Nanobody replacements against a cupin domain protein

The target was a cupin type-2 domain-containing protein from candidate division NC10: MIIHTSAIEGYEPPLPRKGILKYLVDPEKTGAKSFVMGFTSIEPGTGTVLAQHPEEEAYYLLRGRARAMVGGEVKEVGPGTVIFIPSNARHQIDSLGPEPLEFVWTTSPQPKRLAPKENWKKIPPA

The starting nanobody, numbered sequentially along its chain, was: DVQLVESGGGLVQPGGSLRLSCAASESISSIFFMAWYRQGPGEQRELVAVIYFGGTILYADSVKGRFTISRDNAKNMVYLLMSNLRPEDTAVYYCNRGGDDPWGQGTQVTVSS

Backbone model:
């Protein structure tokens, strides 16, 4: 499957998150069995909820300034940064602004339950 | 592991005020947002207010103009000042960072004449 992300459906998570989530590679869309890949945009001055899960995760930052926490290490970072999140490490990331924070992420293995996006506001493809 | 402990609930008459406190066991000053949620009898837990790292604040429509969230980073405290309380505000109130953050015991607020 070769597709531009503008053709992929997005979601607005409920508060307290403010931004956009796109699942790029997942079981439902692509039939992938080993990992999930997504794109996230976060409004300036806001951030993600606290996360902790057995799946390993990595981010690649595309745009914006961020303050990231992984396992107690806190660092301000920008585009081109790789963030590796070991299994069960607590992690959270804030969008410092002025532009939105944008990053791709991947998790492996696939989580047994994806986020309950069926209740989220959908953003149709461009 | 950060522990969050709610306090300051109680019984109050309609129109009254209360200030809830959320004490964190470690510093929350640099990375976390904090939120207040509530769960009334027989209801699902709902978001009440959130204060983000950068100071942005959002409120549920049902509490706008009556509740004020604030943060004291030096004391590792988040507060919810509740004014002009109504019987519909009766609930157990929780502070939480969302997502995979475990829920605490909460603090009971009861608004009754």
């Amino acid at each position: 499957m070769i597709i531009h992300t503008s053709a992929i459906e997005g979601y607005e998570p409920p508060l307290p998150r403010k931004g956009i989530l796109k699942y790029l590679v997942d079981p439902e869309k692509t039939g992938a069995k080993s990992f999930v890949m997504g794109f996230t945009s976060i409004e300036p001055g806001t951030g993600t909820v606290l996360a902790q899960h057995p799946e390993e995760e990595a981010y690649y930052l595309l745009r914006g300034r961020a303050r990231a926490m992984v396992g107690g290490e806190v660092k301000e970072v920008g585009p081109g940064t790789v963030i590796f999140i070991p299994s069960n490490a607590r992690h959270q990331i804030d969008s410092l602004g002025p532009e939105p924070l944008e990053f791709v992420w991947t998790t492996s293995p696939q989580p047994k339950r994806l986020a309950p996006k069926e209740n989220w506001k959908k953003i149709p493809p461009a | 592991d950060v522990q969050l402990v709610e306090s300051g609930g109680g019984l109050v008459q309609p129109g009254g005020s209360l200030r809830l406190s959320c004490a964190a066991s470690e510093s929350i000053s640099s990375i976390f947002f904090m939120a207040w949620y509530r769960q009334g009898p027989g209801e699902q837990r709902e978001l009440v207010a959130v204060i983000y790292f950068g100071g942005t604040i959002l409120y549920a429509d049902s509490v706008k103009g009556r509740f004020t969230i604030s943060r004291d980073n030096a004391k590792n405290m988040v507060y919810l000042l509740m004014s002009n309380l109504r019987p519909e505000d009766t609930a157990v109130y929780y502070c939480n960072r969302g997502g995979d953050d475990p829920w605490g015991q909460g603090t009971q607020v009861t608004v009754s004449s």

All structures and binding changes here were predicted by computer for each variant, and none was measured.

Step 1. We began with L58F in the binder's CDR2 loop and D100M in CDR3. Leu58 lay against target Leu15 and Lys18, while Asp100 touched target Ala51 and hydrogen-bonded to the backbone of Leu50 and Gln52. The result was a large predicted loss, with no reliable binding arrangement. Extra bulk or the removal of a polar side chain may have been responsible.

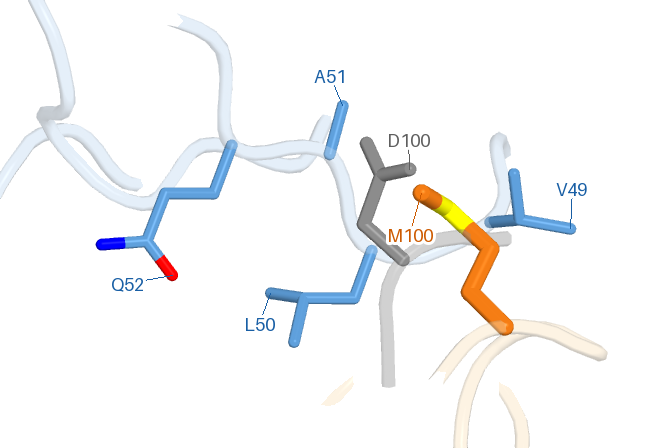
D100M overlaid on the parent's pose near target Leu50, Ala51 and Gln52, with the old side chain gray, the new one orange and target residues blue. Throughout, dashed lines are the polar contacts of just the one model drawn; the description keeps to bonds found in a majority of the models.

Step 2. S30T and F32T both changed CDR1. Ser30 grazed target Arg67 and Val74, and Phe32 rested on target Met69 and Gln92. Predicted affinity was essentially unchanged, so the parent sequence stayed. Thr30 remained peripheral, but Thr32 touched target Gly47 and hydrogen-bonded to Gln92 and Asp94. These polar contacts plausibly compensated for the missing ring.

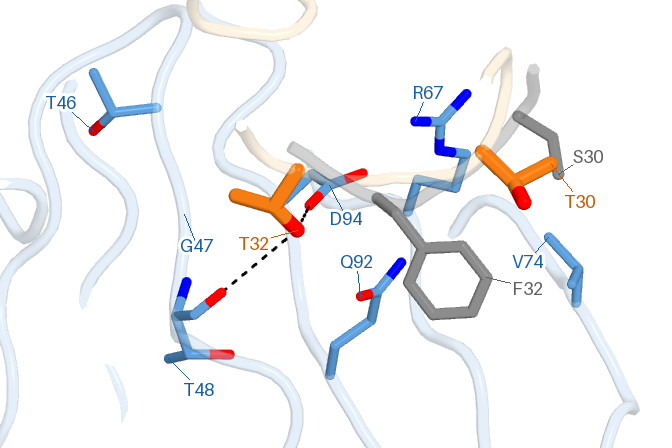
F32T and S30T near target Gly47, Arg67, Gln92 and Asp94.

Step 3. Next, S30R was paired with G98L in CDR3, where glycine lightly brushed target Val49 and Leu50. Ser30 had only its marginal contacts with target Arg67 and Val74. The modelled interface deteriorated sharply, leaving no dependable pose. Arginine might have repelled target Arg67, or leucine might have crowded a close backbone approach.

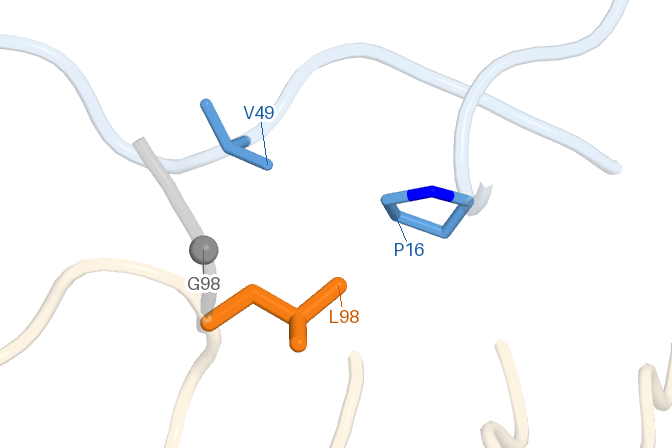
G98L near target Pro16 and Val49.

Step 4. I31V shortened a CDR1 residue that just reached target Arg67, and G98R added a long cation beside target Val49 and Leu50. The pair was predicted to impair binding severely, and the complex could not be modelled with confidence. Both substitutions for Gly98 had now accompanied large losses, suggesting limited room, although neither was tested alone.

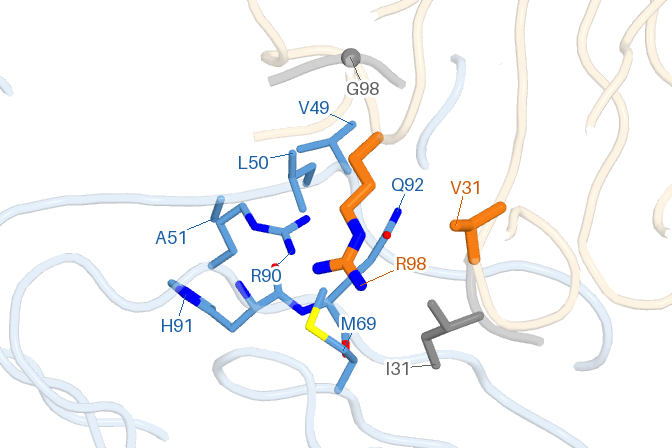
G98R and I31V overlaid on the parent's pose near target Val49, Leu50, Arg90 and Gln92.

Step 5. I31M alone put a flexible, unbranched side chain at that faint contact with target Arg67. Predicted affinity was lower. Met31 still only skimmed Arg67, but binder Arg97 lost its packing and backbone hydrogen bond with target Leu50, and binder Phe33 left target Thr48. The effect seemed indirect, perhaps through the shape of CDR1.

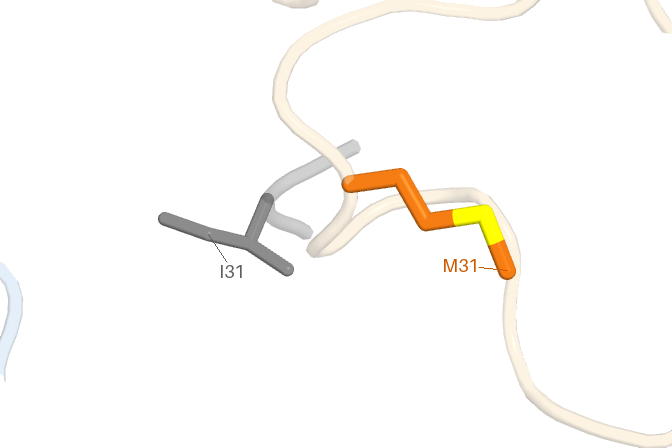
I31M with the old binder overlaid on the new pose and no target residue close enough to draw.

Step 6. We then came to F33Y in CDR1 and R97H in CDR3. Phe33 sat against target Pro16, Thr48 and Val49. Arg97 touched and shared a backbone hydrogen bond with target Leu50, near the like charge of target Arg90. A large predicted loss followed, without a trustworthy pose. A hydroxyl may have suited Phe33's largely nonpolar surroundings poorly, or histidine may have disturbed CDR3.

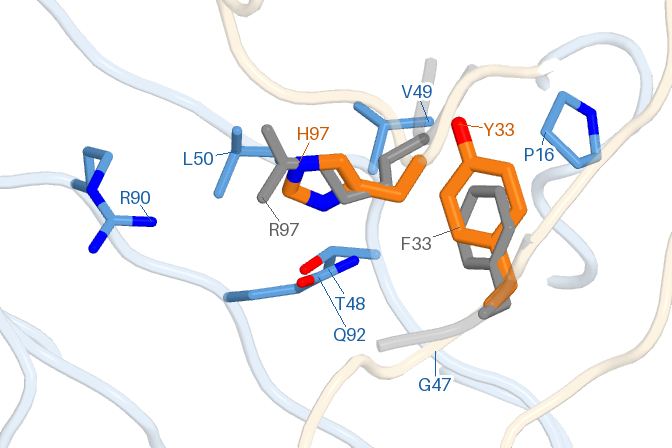
F33Y and R97H overlaid on the parent's pose near target Pro16, Val49, Leu50 and Arg90.

Step 7. V50W and G54L enlarged two CDR2 residues: Val50 contacted target Pro16, and Gly54 was at the edge of target Gly45. Together they were expected to reduce affinity. Trp50 reached target Leu15 as well as Pro16, and Leu54 met target Leu96, while binder Phe33 lost Thr48. The added hydrophobic contact did not explain the decline, though bulk may have strained the fit.

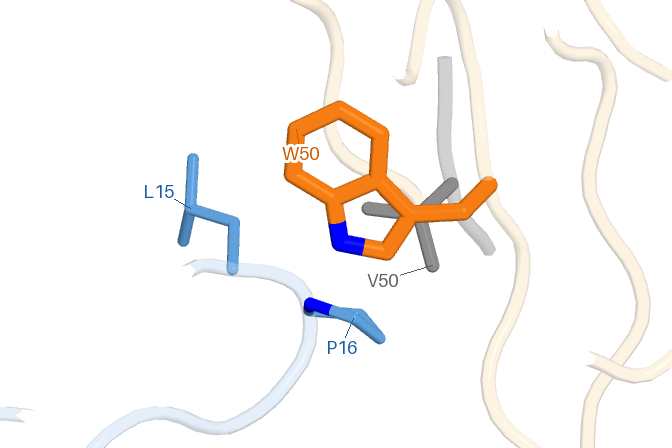
V50W beside target Leu15 and Pro16.

Step 8. F33K exchanged the ring lying on target Pro16, Thr48 and Val49 for a charged chain. This single replacement was predicted to impair binding greatly, and no credible pose emerged. Lysine probably lacked the broad nonpolar face this patch favored, and burying its charge would have been costly.

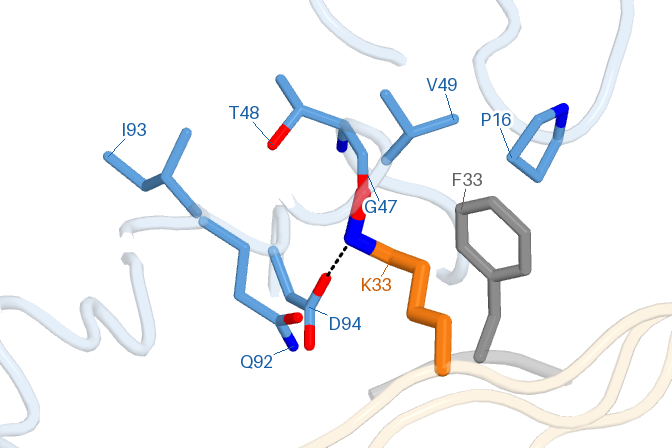
F33K near target Pro16, Thr48 and Val49.

Step 9. I31L, at the light contact with target Arg67, came with Y52E in CDR2. Tyr52 covered target Pro16 and Thr46 and hydrogen-bonded to the Pro16 backbone. Predicted affinity was far lower, with the binder's placement uncertain. Glutamate would have been a poor partner for proline and backbone carbonyls, though the leucine could also have contributed.

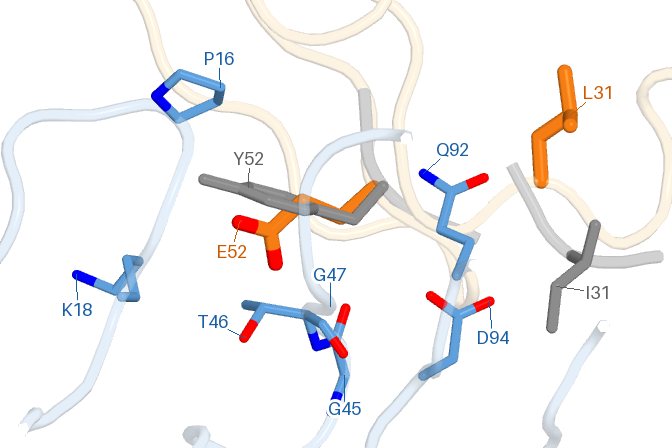
Y52E and I31L overlaid on the parent's pose near target Pro16, Gly45 and Thr46.

Step 10. I31V returned alongside I57T in CDR2. Ile31 scarcely met target Arg67, and Ile57 had no persistent target contact. The modelled interface deteriorated markedly. Neither new residue held a contact, yet binder Asp1 lost its salt bridge to target Arg90, Phe32 lost target Met69, and Phe33 lost target Thr48. One or both isoleucines may have supported the loops.

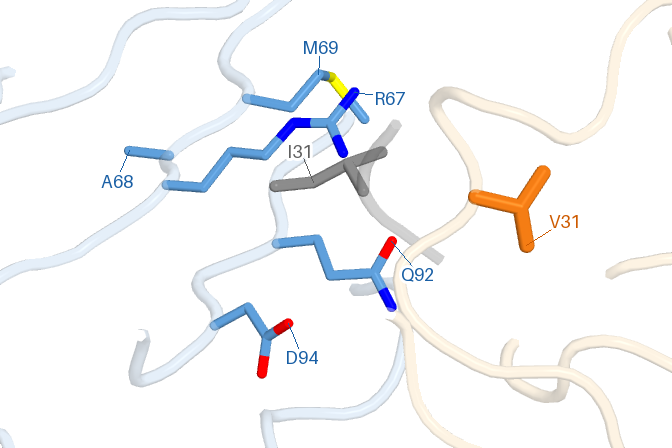
I31V near target Arg67, Met69 and Gln92.

Step 11. F32W enlarged the ring on target Met69 and Gln92, while F53T removed a CDR2 ring touching target Arg67, Asp94 and Leu96. The combination was expected to reduce affinity drastically and gave no convincing complex. Tryptophan may have been too large, or threonine too small and polar.

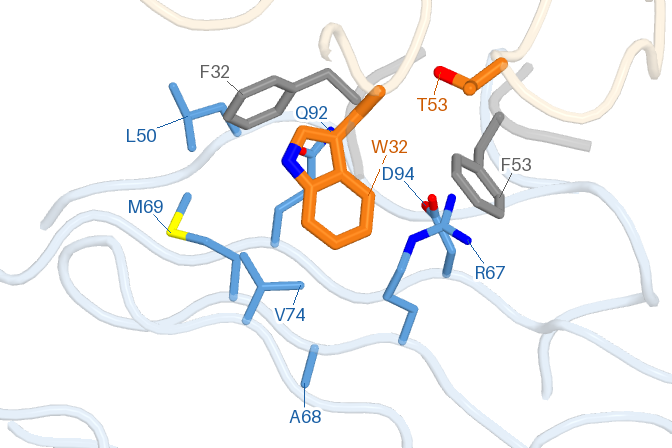
F32W and F53T near target Arg67, Met69, Gln92 and Asp94.

Step 12. Y52F removed the hydroxyl from the ring that hydrogen-bonded to target Pro16, and D100G trimmed the residue contacting target Leu50, Ala51 and Gln52. This produced a predicted gain, and the variant became the parent sequence. The pose shifted: Phe52 spread across target Pro16, Gly45, Thr46 and Gly47, while Gly100 only grazed Leu50. Binder Thr56 gained a hydrogen bond to the Gly45 backbone, and binder Gly98 took over Arg97's backbone bond to Leu50. Closer seating against the glycine-rich loop may have helped, but the replacements were not separated here.

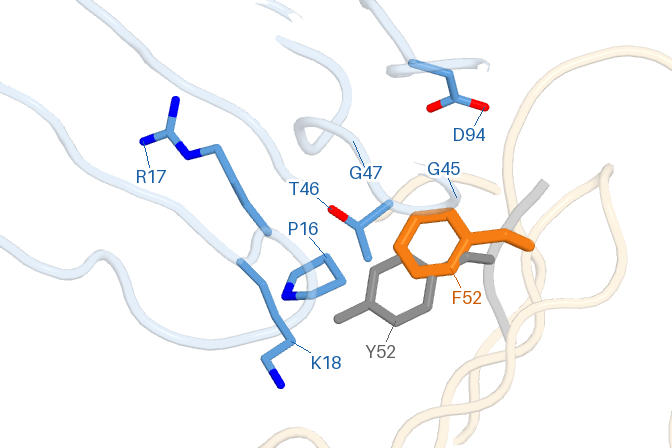
Y52F beside target Pro16, Gly45, Thr46 and Gly47.

Step 13. On this new parent sequence, F52Y restored the hydroxyl to the ring spanning target Pro16 and Gly45 through Gly47. T56V removed another from the CDR2 residue bonded to target Gly45. There was a large predicted loss. Tyr52 regained its Pro16 hydrogen bond but left Gly45 and Gly47, and Val56 touched Gly45 without bonding. Either change could have loosened the hold on that loop.

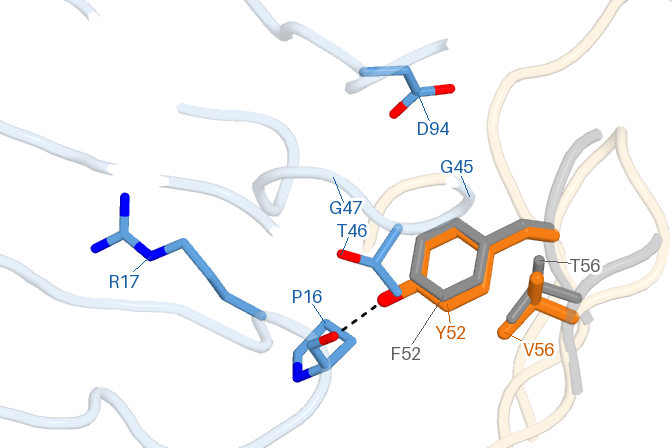
F52Y and T56V near target Pro16, Gly45, Thr46 and Gly47.

Step 14. T56S kept the hydroxyl but dropped the methyl group of the residue touching and hydrogen-bonding to target Gly45. It was predicted to impair binding. Ser56 retained contact but lost the bond, and binder Gly98 lost a hydrogen bond to target Gln92. Threonine's branch probably helped orient its hydroxyl.

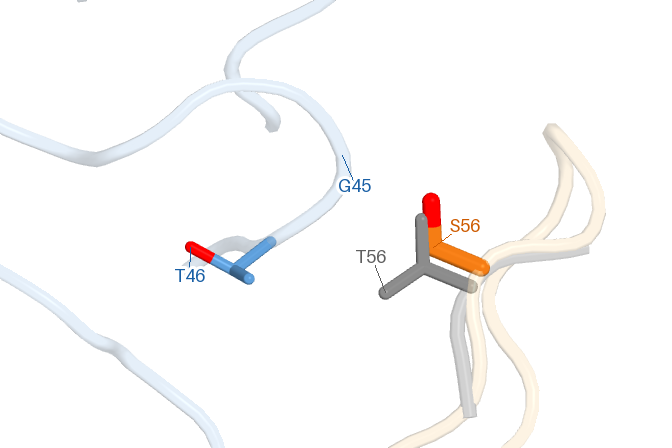
T56S beside target Gly45 and Thr46.

Step 15. I31R was combined with Y59Q in CDR2. Ile31 now had no lasting target contact, and Tyr59 just brushed target Leu15. Predicted affinity fell steeply, and the pose became unreliable. Such sparse contacts offered little explanation, although every variant that replaced Ile31 had fared worse, consistent with a structural role.

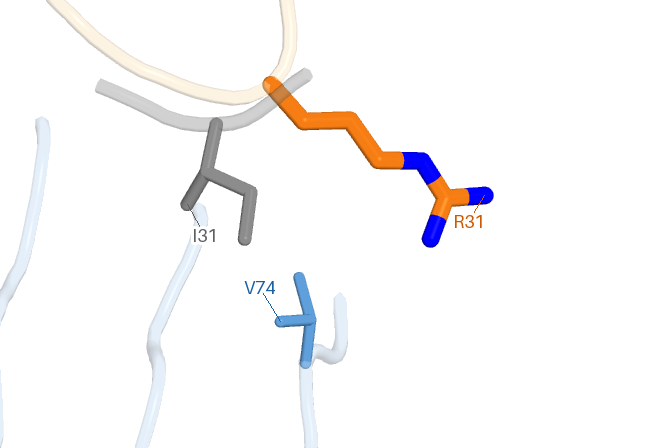
I31R near target Val74.

Step 16. F53L put a smaller aliphatic side chain in place of a ring that now contacted only target Arg67. The modelled interface improved, and this replacement was carried forward. Leu53 kept the Arg67 contact, and binder Phe32 extended to target Val74, although binder Gly98 and Asp101 lost hydrogen bonds to target Gln92 and Arg90, respectively. Less bulk may have let Phe32 settle against the target's strands.

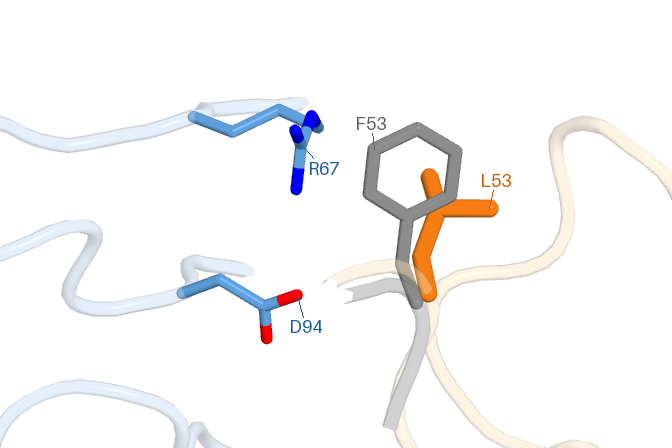
F53L near target Arg67 and Asp94.

Step 17. F33A cut the ring on target Pro16 and Val49 back to a methyl group. This was expected to reduce affinity substantially. Ala33 reached neither residue and merely skimmed target Gln92, while binder Phe32 lost target Ile93 and binder Leu53 lost Arg67. The ring apparently filled space and steadied neighboring contacts.

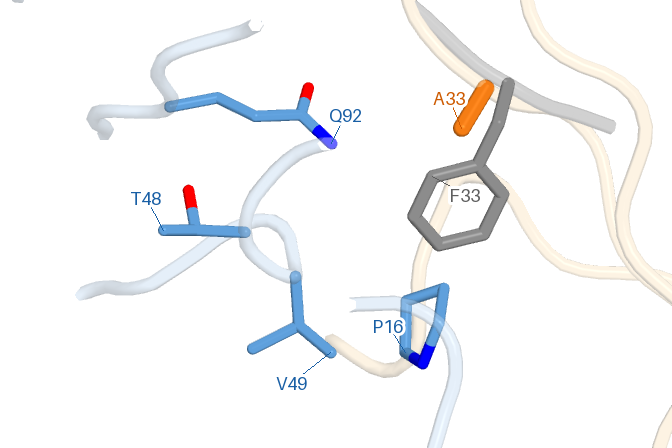
F33A near target Pro16, Val49 and Gln92.

Step 18. F32M and Y59M introduced two methionines. Phe32 by now contacted target Arg67, Met69, Val74, Gln92, Ile93 and Asp94, whereas Tyr59 hardly reached target Leu15. The modelled interface deteriorated considerably. Met32 kept all those partners except Val74, Met59 stayed marginal, and binder Leu58 moved from target Lys18 toward Pro16 and Thr46. Lost ring rigidity or a rearranged CDR2 could have been the cause.

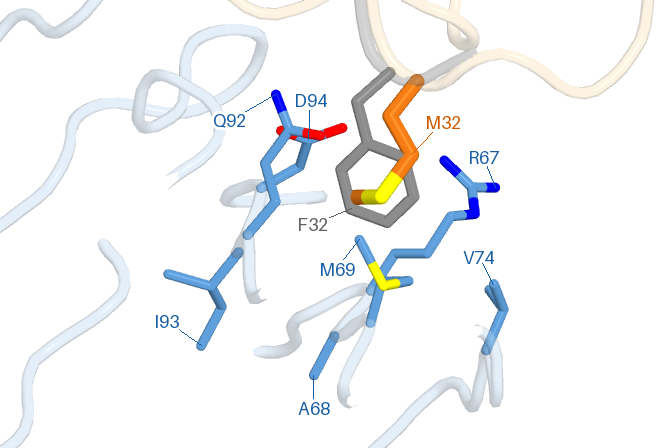
F32M among target Arg67, Met69, Val74, Gln92, Ile93 and Asp94.

Step 19. F52Y alone added a hydroxyl to the ring covering target Pro16, Gly45, Thr46 and Gly47. Predicted affinity was much lower. Tyr52 hydrogen-bonded to the Pro16 backbone but lost Gly47, and binder Gly98 lost its backbone bond to target Leu50. Accommodating the hydroxyl probably displaced the binder. This isolated the preference for phenylalanine in this background and suggested that Y52F had contributed in step 12.

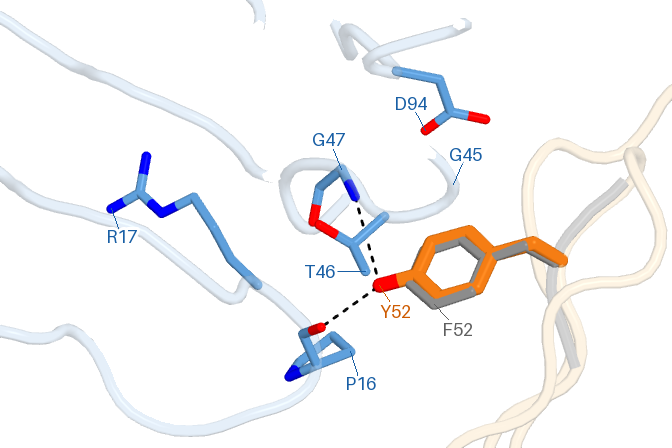
F52Y beside target Pro16, Gly45, Thr46 and Gly47.

The best design came from step 16 and carried Y52F, F53L and D100G, with a confidently modelled interface and far higher predicted affinity than the start: DVQLVESGGGLVQPGGSLRLSCAASESISSIFFMAWYRQGPGEQRELVAVIFLGGTILYADSVKGRFTISRDNAKNMVYLLMSNLRPEDTAVYYCNRGGGDPWGQGTQVTVSS

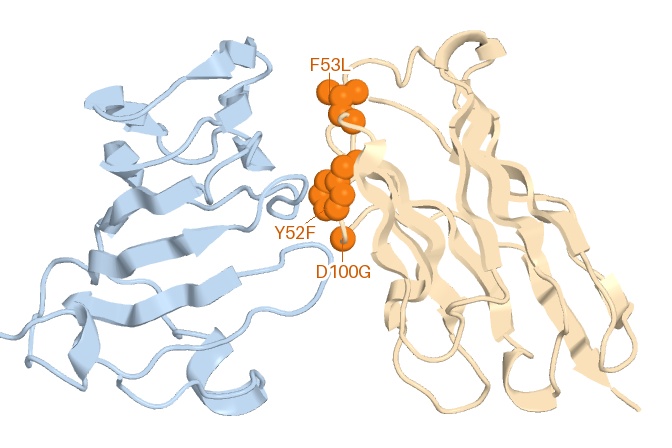
The final complex, with the target pale blue, the binder pale orange and the changed side chains as orange spheres.

For this target, the predictions favored phenylalanines at binder positions 33 and 52, the first against target Pro16 and Val49 and the second across Pro16 and Gly45 through Gly47. Binder Phe32 covered the strands around target Met69 and Gln92, although a hydrogen-bonding threonine had been tolerated in an early double replacement. Leucine was preferred to phenylalanine at binder position 53, beside target Arg67.

Binder Thr56 and Gly98 supplied hydrogen bonds to the backbone of target Gly45 and Leu50, and binder Asp1 paired with target Arg90. The binder's aliphatic Leu47, Val50 and Leu58 lined the target loop bearing Leu15, Pro16 and Lys18. Gly100 was retained, but its own contribution was never isolated.

The predictions argued against lysine or alanine at binder position 33, tyrosine at 52, serine at 56 and replacing Ile31. Bulk at positions 50, 54 and 98 also looked unfavorable, though only paired replacements tested it. Overall, they favored closely fitted nonpolar side chains and well-placed bonds to the target backbone over added size or charge.